# Side-chain swaps in a minibinder against HigA

The target was an addiction module antidote protein of the HigA family.

Target sequence: MKQATRKPTTVGDILLYEYLEPLELKINELAEILHVHRNTVSALVNNNRKLTMDMAYRLAKAFDTSVDFWINLQTAVDLWEVENDMRVQEELSRINTAEKFISQRNLNKKAA

Starting binder: MSEIAEEALEKFEEIDPDLLEILLGDGKYEQAKKLFVRIMKRHQPEFSDEQLEEVYEELVEVFQ

Every structure and binding outcome described here was computed, and none was measured in an experiment.

## Candidate 1: p.Leu35Tyr

Binder Leu35, in helix 3, rested against target Glu18 and Phe69. With tyrosine there, the candidate ranked far worse than the start. No reliable pose emerged, so crowding by the larger ring was only a plausible explanation.

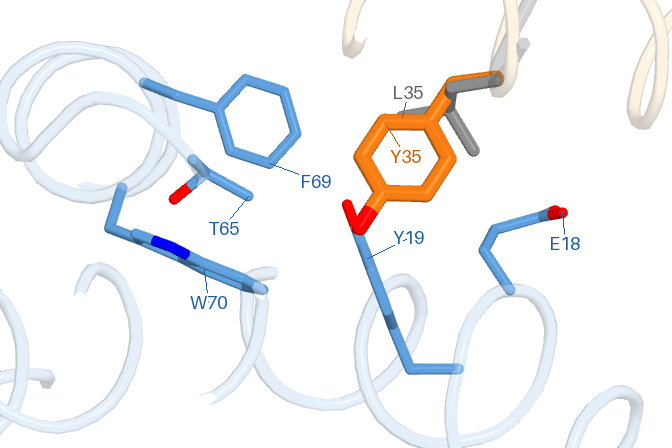
The p.Leu35Tyr swap overlaid on the earlier pose near target Glu18, Tyr19 and Phe69, with the old side chain gray, the new orange and target residues blue. Here and below, any dashes link polar atoms that lie close in one sampled model; the text goes by what most predictions agree on, which may be fewer bonds.

## Candidate 2: p.Asp16Asn and p.Asp18Met

Binder loop residue Asp16 touched target Pro8 and hydrogen-bonded to Thr9's backbone and side chain, while binder Asp18, in helix 2, met target Ala76. The ranking was essentially unchanged, and neither swap was kept. Asn16 retained only the side-chain bond, Met18 turned to target Ala4 and Pro8, and binder Pro17 reached target Arg6. Gains and losses may have cancelled.

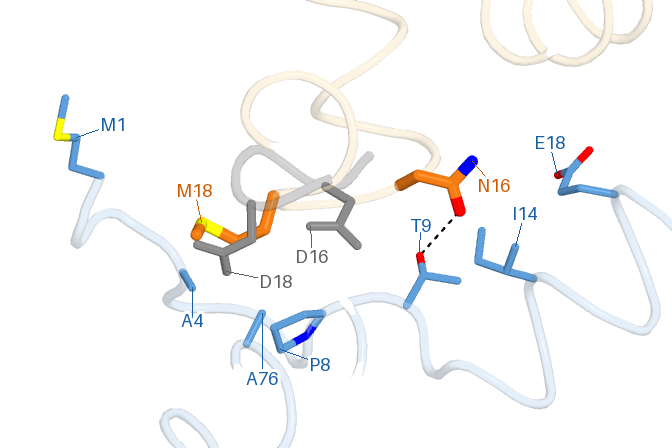
The p.Asp16Asn and p.Asp18Met swaps near target Ala4, Pro8, Thr9 and Ala76.

## Candidate 3: p.Ile15Phe and p.Gln44His

In the binder, helix 1 residue Ile15 only grazed target Arg6, and loop residue Gln44 had no lasting target contact. The pair was predicted to bind better and became the running best. Phe15's backbone hydrogen-bonded to Arg6, His44 stayed unengaged, and binder Arg42 lost a bond to target Tyr17's backbone. Position 15 seemed the likelier contributor, but neither swap was tested alone.

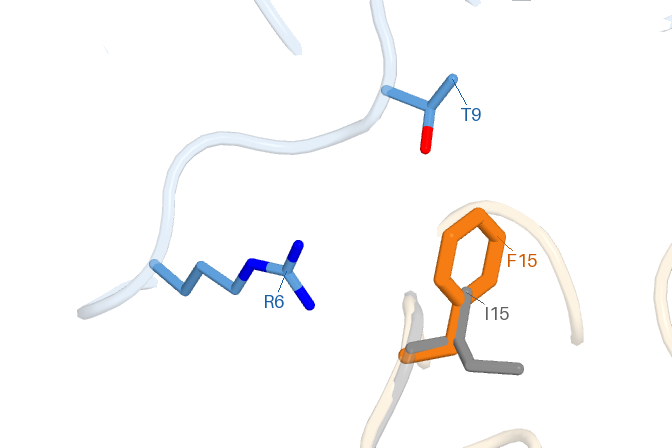
The p.Ile15Phe swap beside target Arg6 and Thr9.

## Candidate 4: p.Phe15Trp and p.Ile22Tyr

Binder Phe15 bonded to target Arg6, and Ile22, in binder helix 2, nestled against target Phe69, Asn72 and Leu73. The predicted effect was negative. Trp15 kept the bond and added packing against target Arg6 and Thr9, whereas Tyr22 traded Phe69 and Leu73 for target Ala76. Leaving that hydrophobic patch may have outweighed the gains, though the two effects could not be separated.

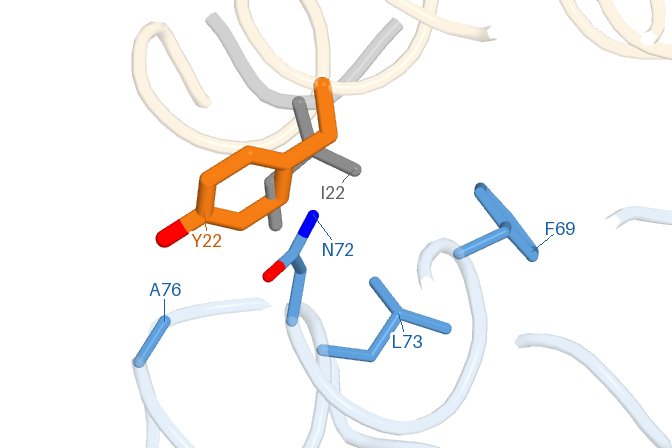
The p.Ile22Tyr swap among target Phe69, Asn72, Leu73 and Ala76.

## Candidate 5: p.Asp26His

Asp26, in binder helix 2, hydrogen-bonded to target Ser66. Histidine ranked about level with the running best and was not retained. It gave up that bond to lean on target Phe69, which binder Leu23 stopped touching, apparently an even exchange.

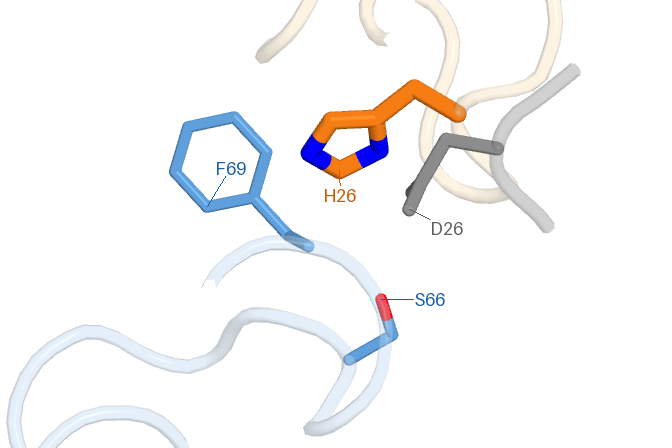
The p.Asp26His swap with target Ser66 and Phe69.

## Candidate 6: p.Ile39His

Ile39, in binder helix 3, lay against target Glu18. The histidine variant was predicted to bind worse. His39 hydrogen-bonded to Glu18, while binder Asp16 lost contact with target Pro8. A polar bond that competes with water was probably a poor replacement for nonpolar packing along the glutamate.

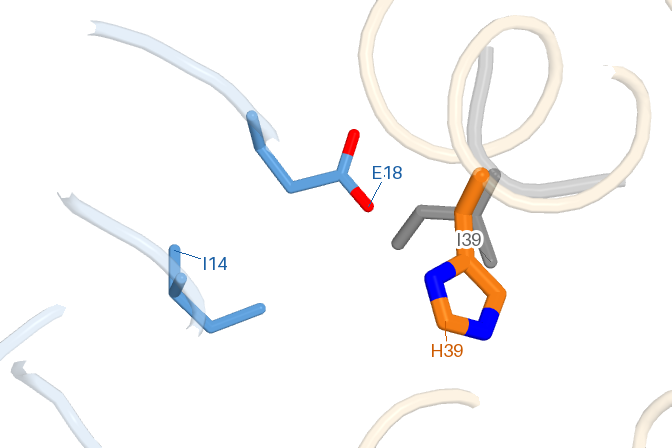
The p.Ile39His swap near target Ile14 and Glu18.

## Candidate 7: p.Leu35Ile

Binder Leu35, touching target Glu18 and Phe69, was replaced by its isomer. This candidate ranked better and became the running best. Ile35 kept both contacts and added target Tyr19, while binder Gln31 bonded to the backbones of target Phe63 and Asp64. Some packing was lost elsewhere, but moving the branch point probably improved the fit without tyrosine's bulk.

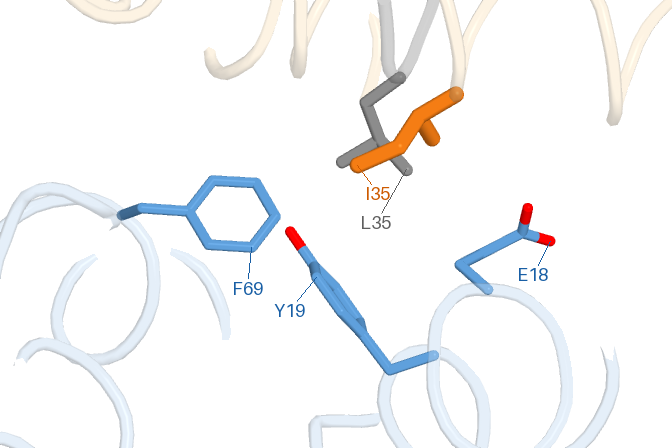
The p.Leu35Ile swap against target Glu18, Tyr19 and Phe69.

## Candidate 8: p.Asp18Thr

Binder Asp18 sat against target Ala76. Threonine had a negative predicted effect. It scarcely reached Ala76, and its β-branched side chain may also have suited helix 2 less well. Contacts gained by binder Lys28 and Arg38 evidently did not compensate.

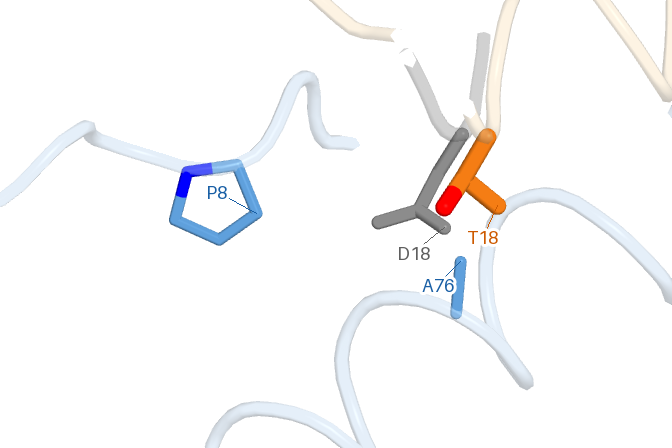
The p.Asp18Thr swap near target Pro8 and Ala76.

## Candidate 9: p.Arg42Tyr

In the running best, helix 3 residue Arg42 formed a salt bridge with target Glu18 and again bonded to target Tyr17's backbone. Tyrosine ranked worse. It made no stable target contact, binder Ile39 left Glu18, and binder Phe15 lost its bond to target Arg6. A neutral ring presumably could not replace arginine's charge and flexible reach.

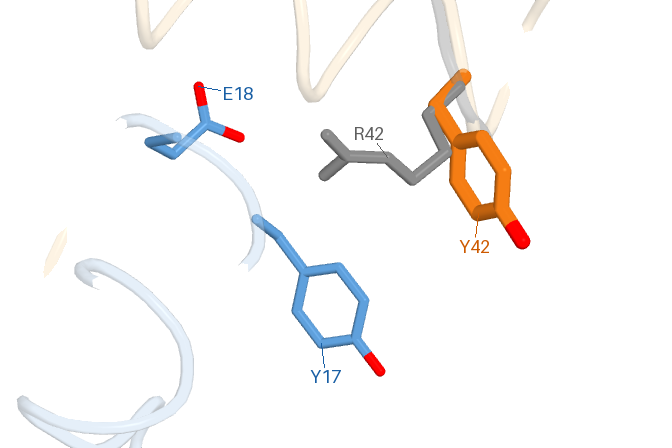
The p.Arg42Tyr swap beside target Tyr17 and Glu18.

## Candidate 10: p.Leu19Val and p.Arg42His

Leu19, in binder helix 2, touched target Ile14, while binder Arg42 held target Tyr17 and Glu18. With both shortened, the candidate was predicted to bind far worse. Its pose was too uncertain to read. Two separate attachments may have weakened, but neither swap could be blamed alone.

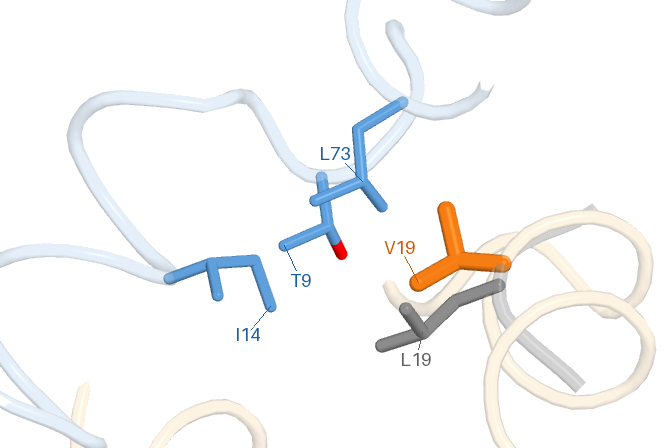
The p.Leu19Val swap with target Thr9, Ile14 and Leu73.

## Candidate 11: p.Gly27Leu

Gly27, in a binder loop, had no persistent contact with the target. The predicted effect of leucine was positive, giving a new running best. Leu27 settled against target Thr65 and Phe69, probably burying surface that glycine could not cover. Its neighbours adjusted: binder Ile35 left Phe69, binder Lys28 left Thr65, and binder Asp26 now used its backbone to bond to target Ser66, close to the like-charged target Asp68.

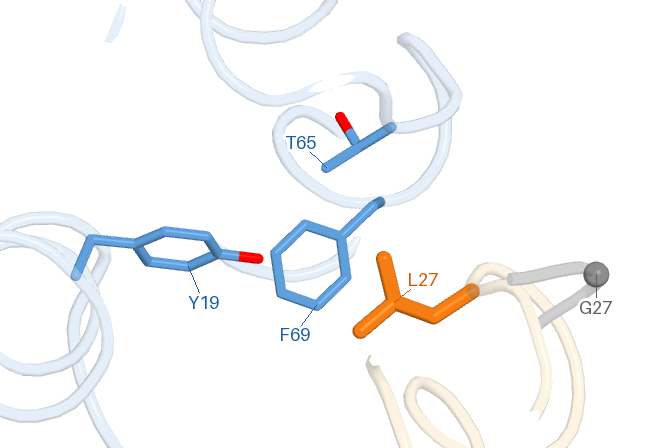
The p.Gly27Leu swap near target Tyr19, Thr65 and Phe69, with the old binder overlaid on the new pose.

## Candidate 12: p.Arg42Ile

Isoleucine replaced binder Arg42, the partner of target Tyr17 and Glu18. The candidate ranked far worse. Ile42 did not engage the target, and binder Ile35 and Ile39 lost target Tyr19 and Glu18, respectively. Binder Arg38 picked up the bond to Tyr17's backbone, apparently too little to replace the salt bridge and nearby packing.

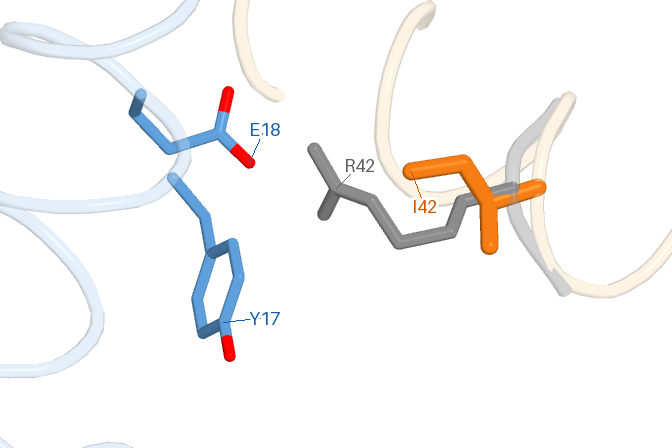
The p.Arg42Ile swap near target Tyr17 and Glu18.

## Candidate 13: p.Arg38Phe

Arg38, in binder helix 3, formed a salt bridge with target Glu18 and touched target Pro22. The predicted effect of phenylalanine was strongly negative. The ring contacted both residues but could not pair with the charge, the likely cost. Farther away, binder Asp18 and Leu19 also lost their packing.

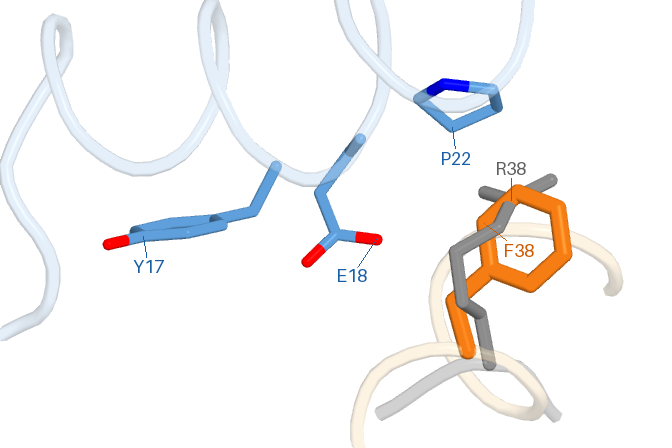
The p.Arg38Phe swap with target Tyr17, Glu18 and Pro22.

## Candidate 14: p.Phe15Asp and p.Lys28Asn

Binder Phe15 bonded through its backbone to target Arg6, and binder loop residue Lys28 paired with target Asp64. This candidate was predicted to bind far worse. Asp15 gained a salt bridge to Arg6, but Asn28 disengaged and binder Leu19 left target Ile14. Losing the ring, the lysine's salt bridge or both could have been responsible.

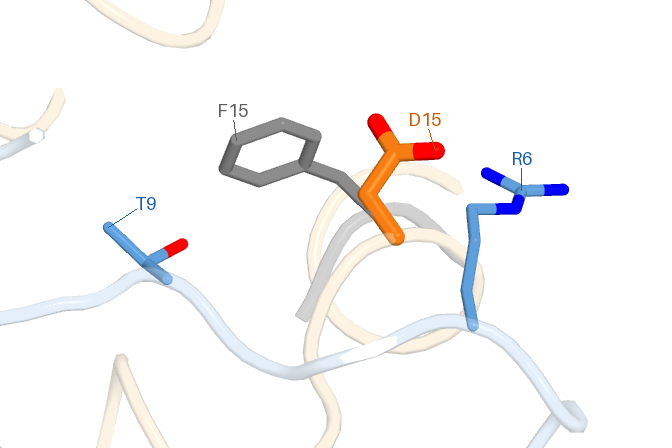
The p.Phe15Asp swap beside target Arg6 and Thr9.

## Candidate 15: p.Asp26Glu

Binder Asp26 now bonded to target Ser66 and Asn72 and lay against target Asp68 and Phe69. Glutamate's predicted effect was roughly neutral, and it was not kept. It exchanged the Asn72 bond for another to Ser66 while staying near Asp68, so any charge repulsion probably remained.

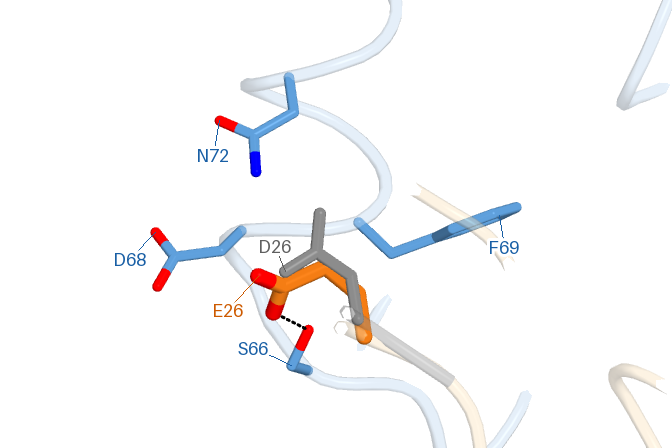
The p.Asp26Glu swap among target Ser66, Asp68, Phe69 and Asn72.

## Candidate 16: p.Arg42Ala

Binder Arg42, still holding target Tyr17 and Glu18, was trimmed to alanine. The result ranked far worse. Ala42 made no lasting contact, and binder Ile39 again came off Glu18. Since small and bulky replacements both suffered, the missing guanidinium group was the likeliest common cause.

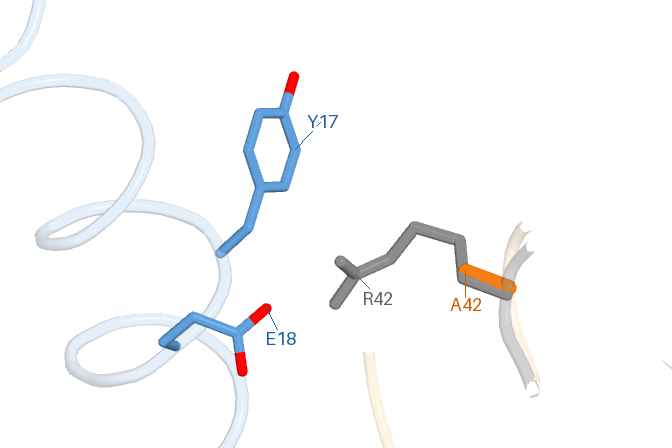
The p.Arg42Ala swap with target Tyr17 and Glu18.

## Candidate 17: p.Leu19Asn

Binder Leu19 made a hydrophobic contact with target Ile14. With asparagine, the design was predicted to bind far worse. Asn19 merely brushed target Thr9, Ile14 and Leu73, suggesting that a polar amide matched this largely nonpolar spot poorly.

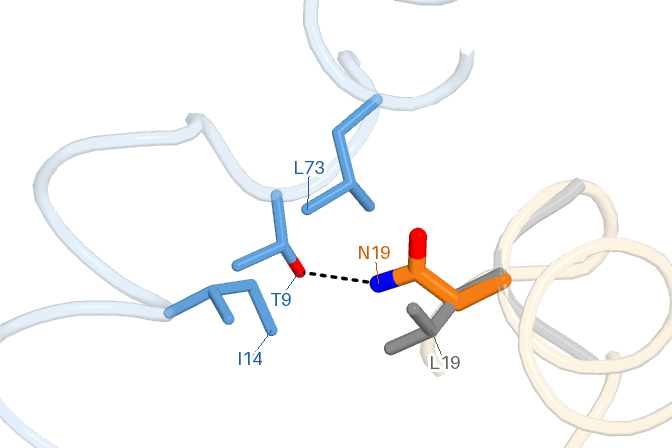
The p.Leu19Asn swap near target Thr9, Ile14 and Leu73.

## The final design and what the target wants

Candidate 11 was the overall best, carrying p.Ile15Phe, p.Gly27Leu, p.Leu35Ile and p.Gln44His. It ranked far better than the start, with a confidently predicted interface.

Final binder: MSEIAEEALEKFEEFDPDLLEILLGDLKYEQAKKIFVRIMKRHHPEFSDEQLEEVYEELVEVFQ

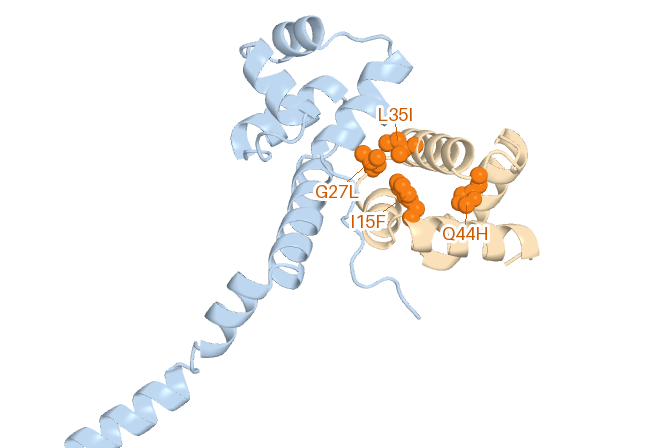
The final complex, with the target pale blue, the binder pale orange and side chains that differ from the start as orange spheres.

The predictions favored arginines at binder positions 38 and 42, both paired with target Glu18, supported by compact isoleucines at 35 and 39. They also favored aliphatic packing from binder Leu19 onto target Ile14, and from binder Leu27 onto target Thr65 and Phe69. Binder Phe15, Ile22 and Lys28 looked worth keeping, although that evidence came only from paired swaps. Binder Asp16 and Gln31 supplied hydrogen bonds to the target's backbone, while position 26 tolerated histidine or glutamate.

On the binder, the predictions disfavored removing either arginine, putting polar residues at 19 or 39, a bulky ring at 35, or threonine at 18. New contacts were not enough by themselves: the favored designs extended the nonpolar packing while preserving the salt bridges.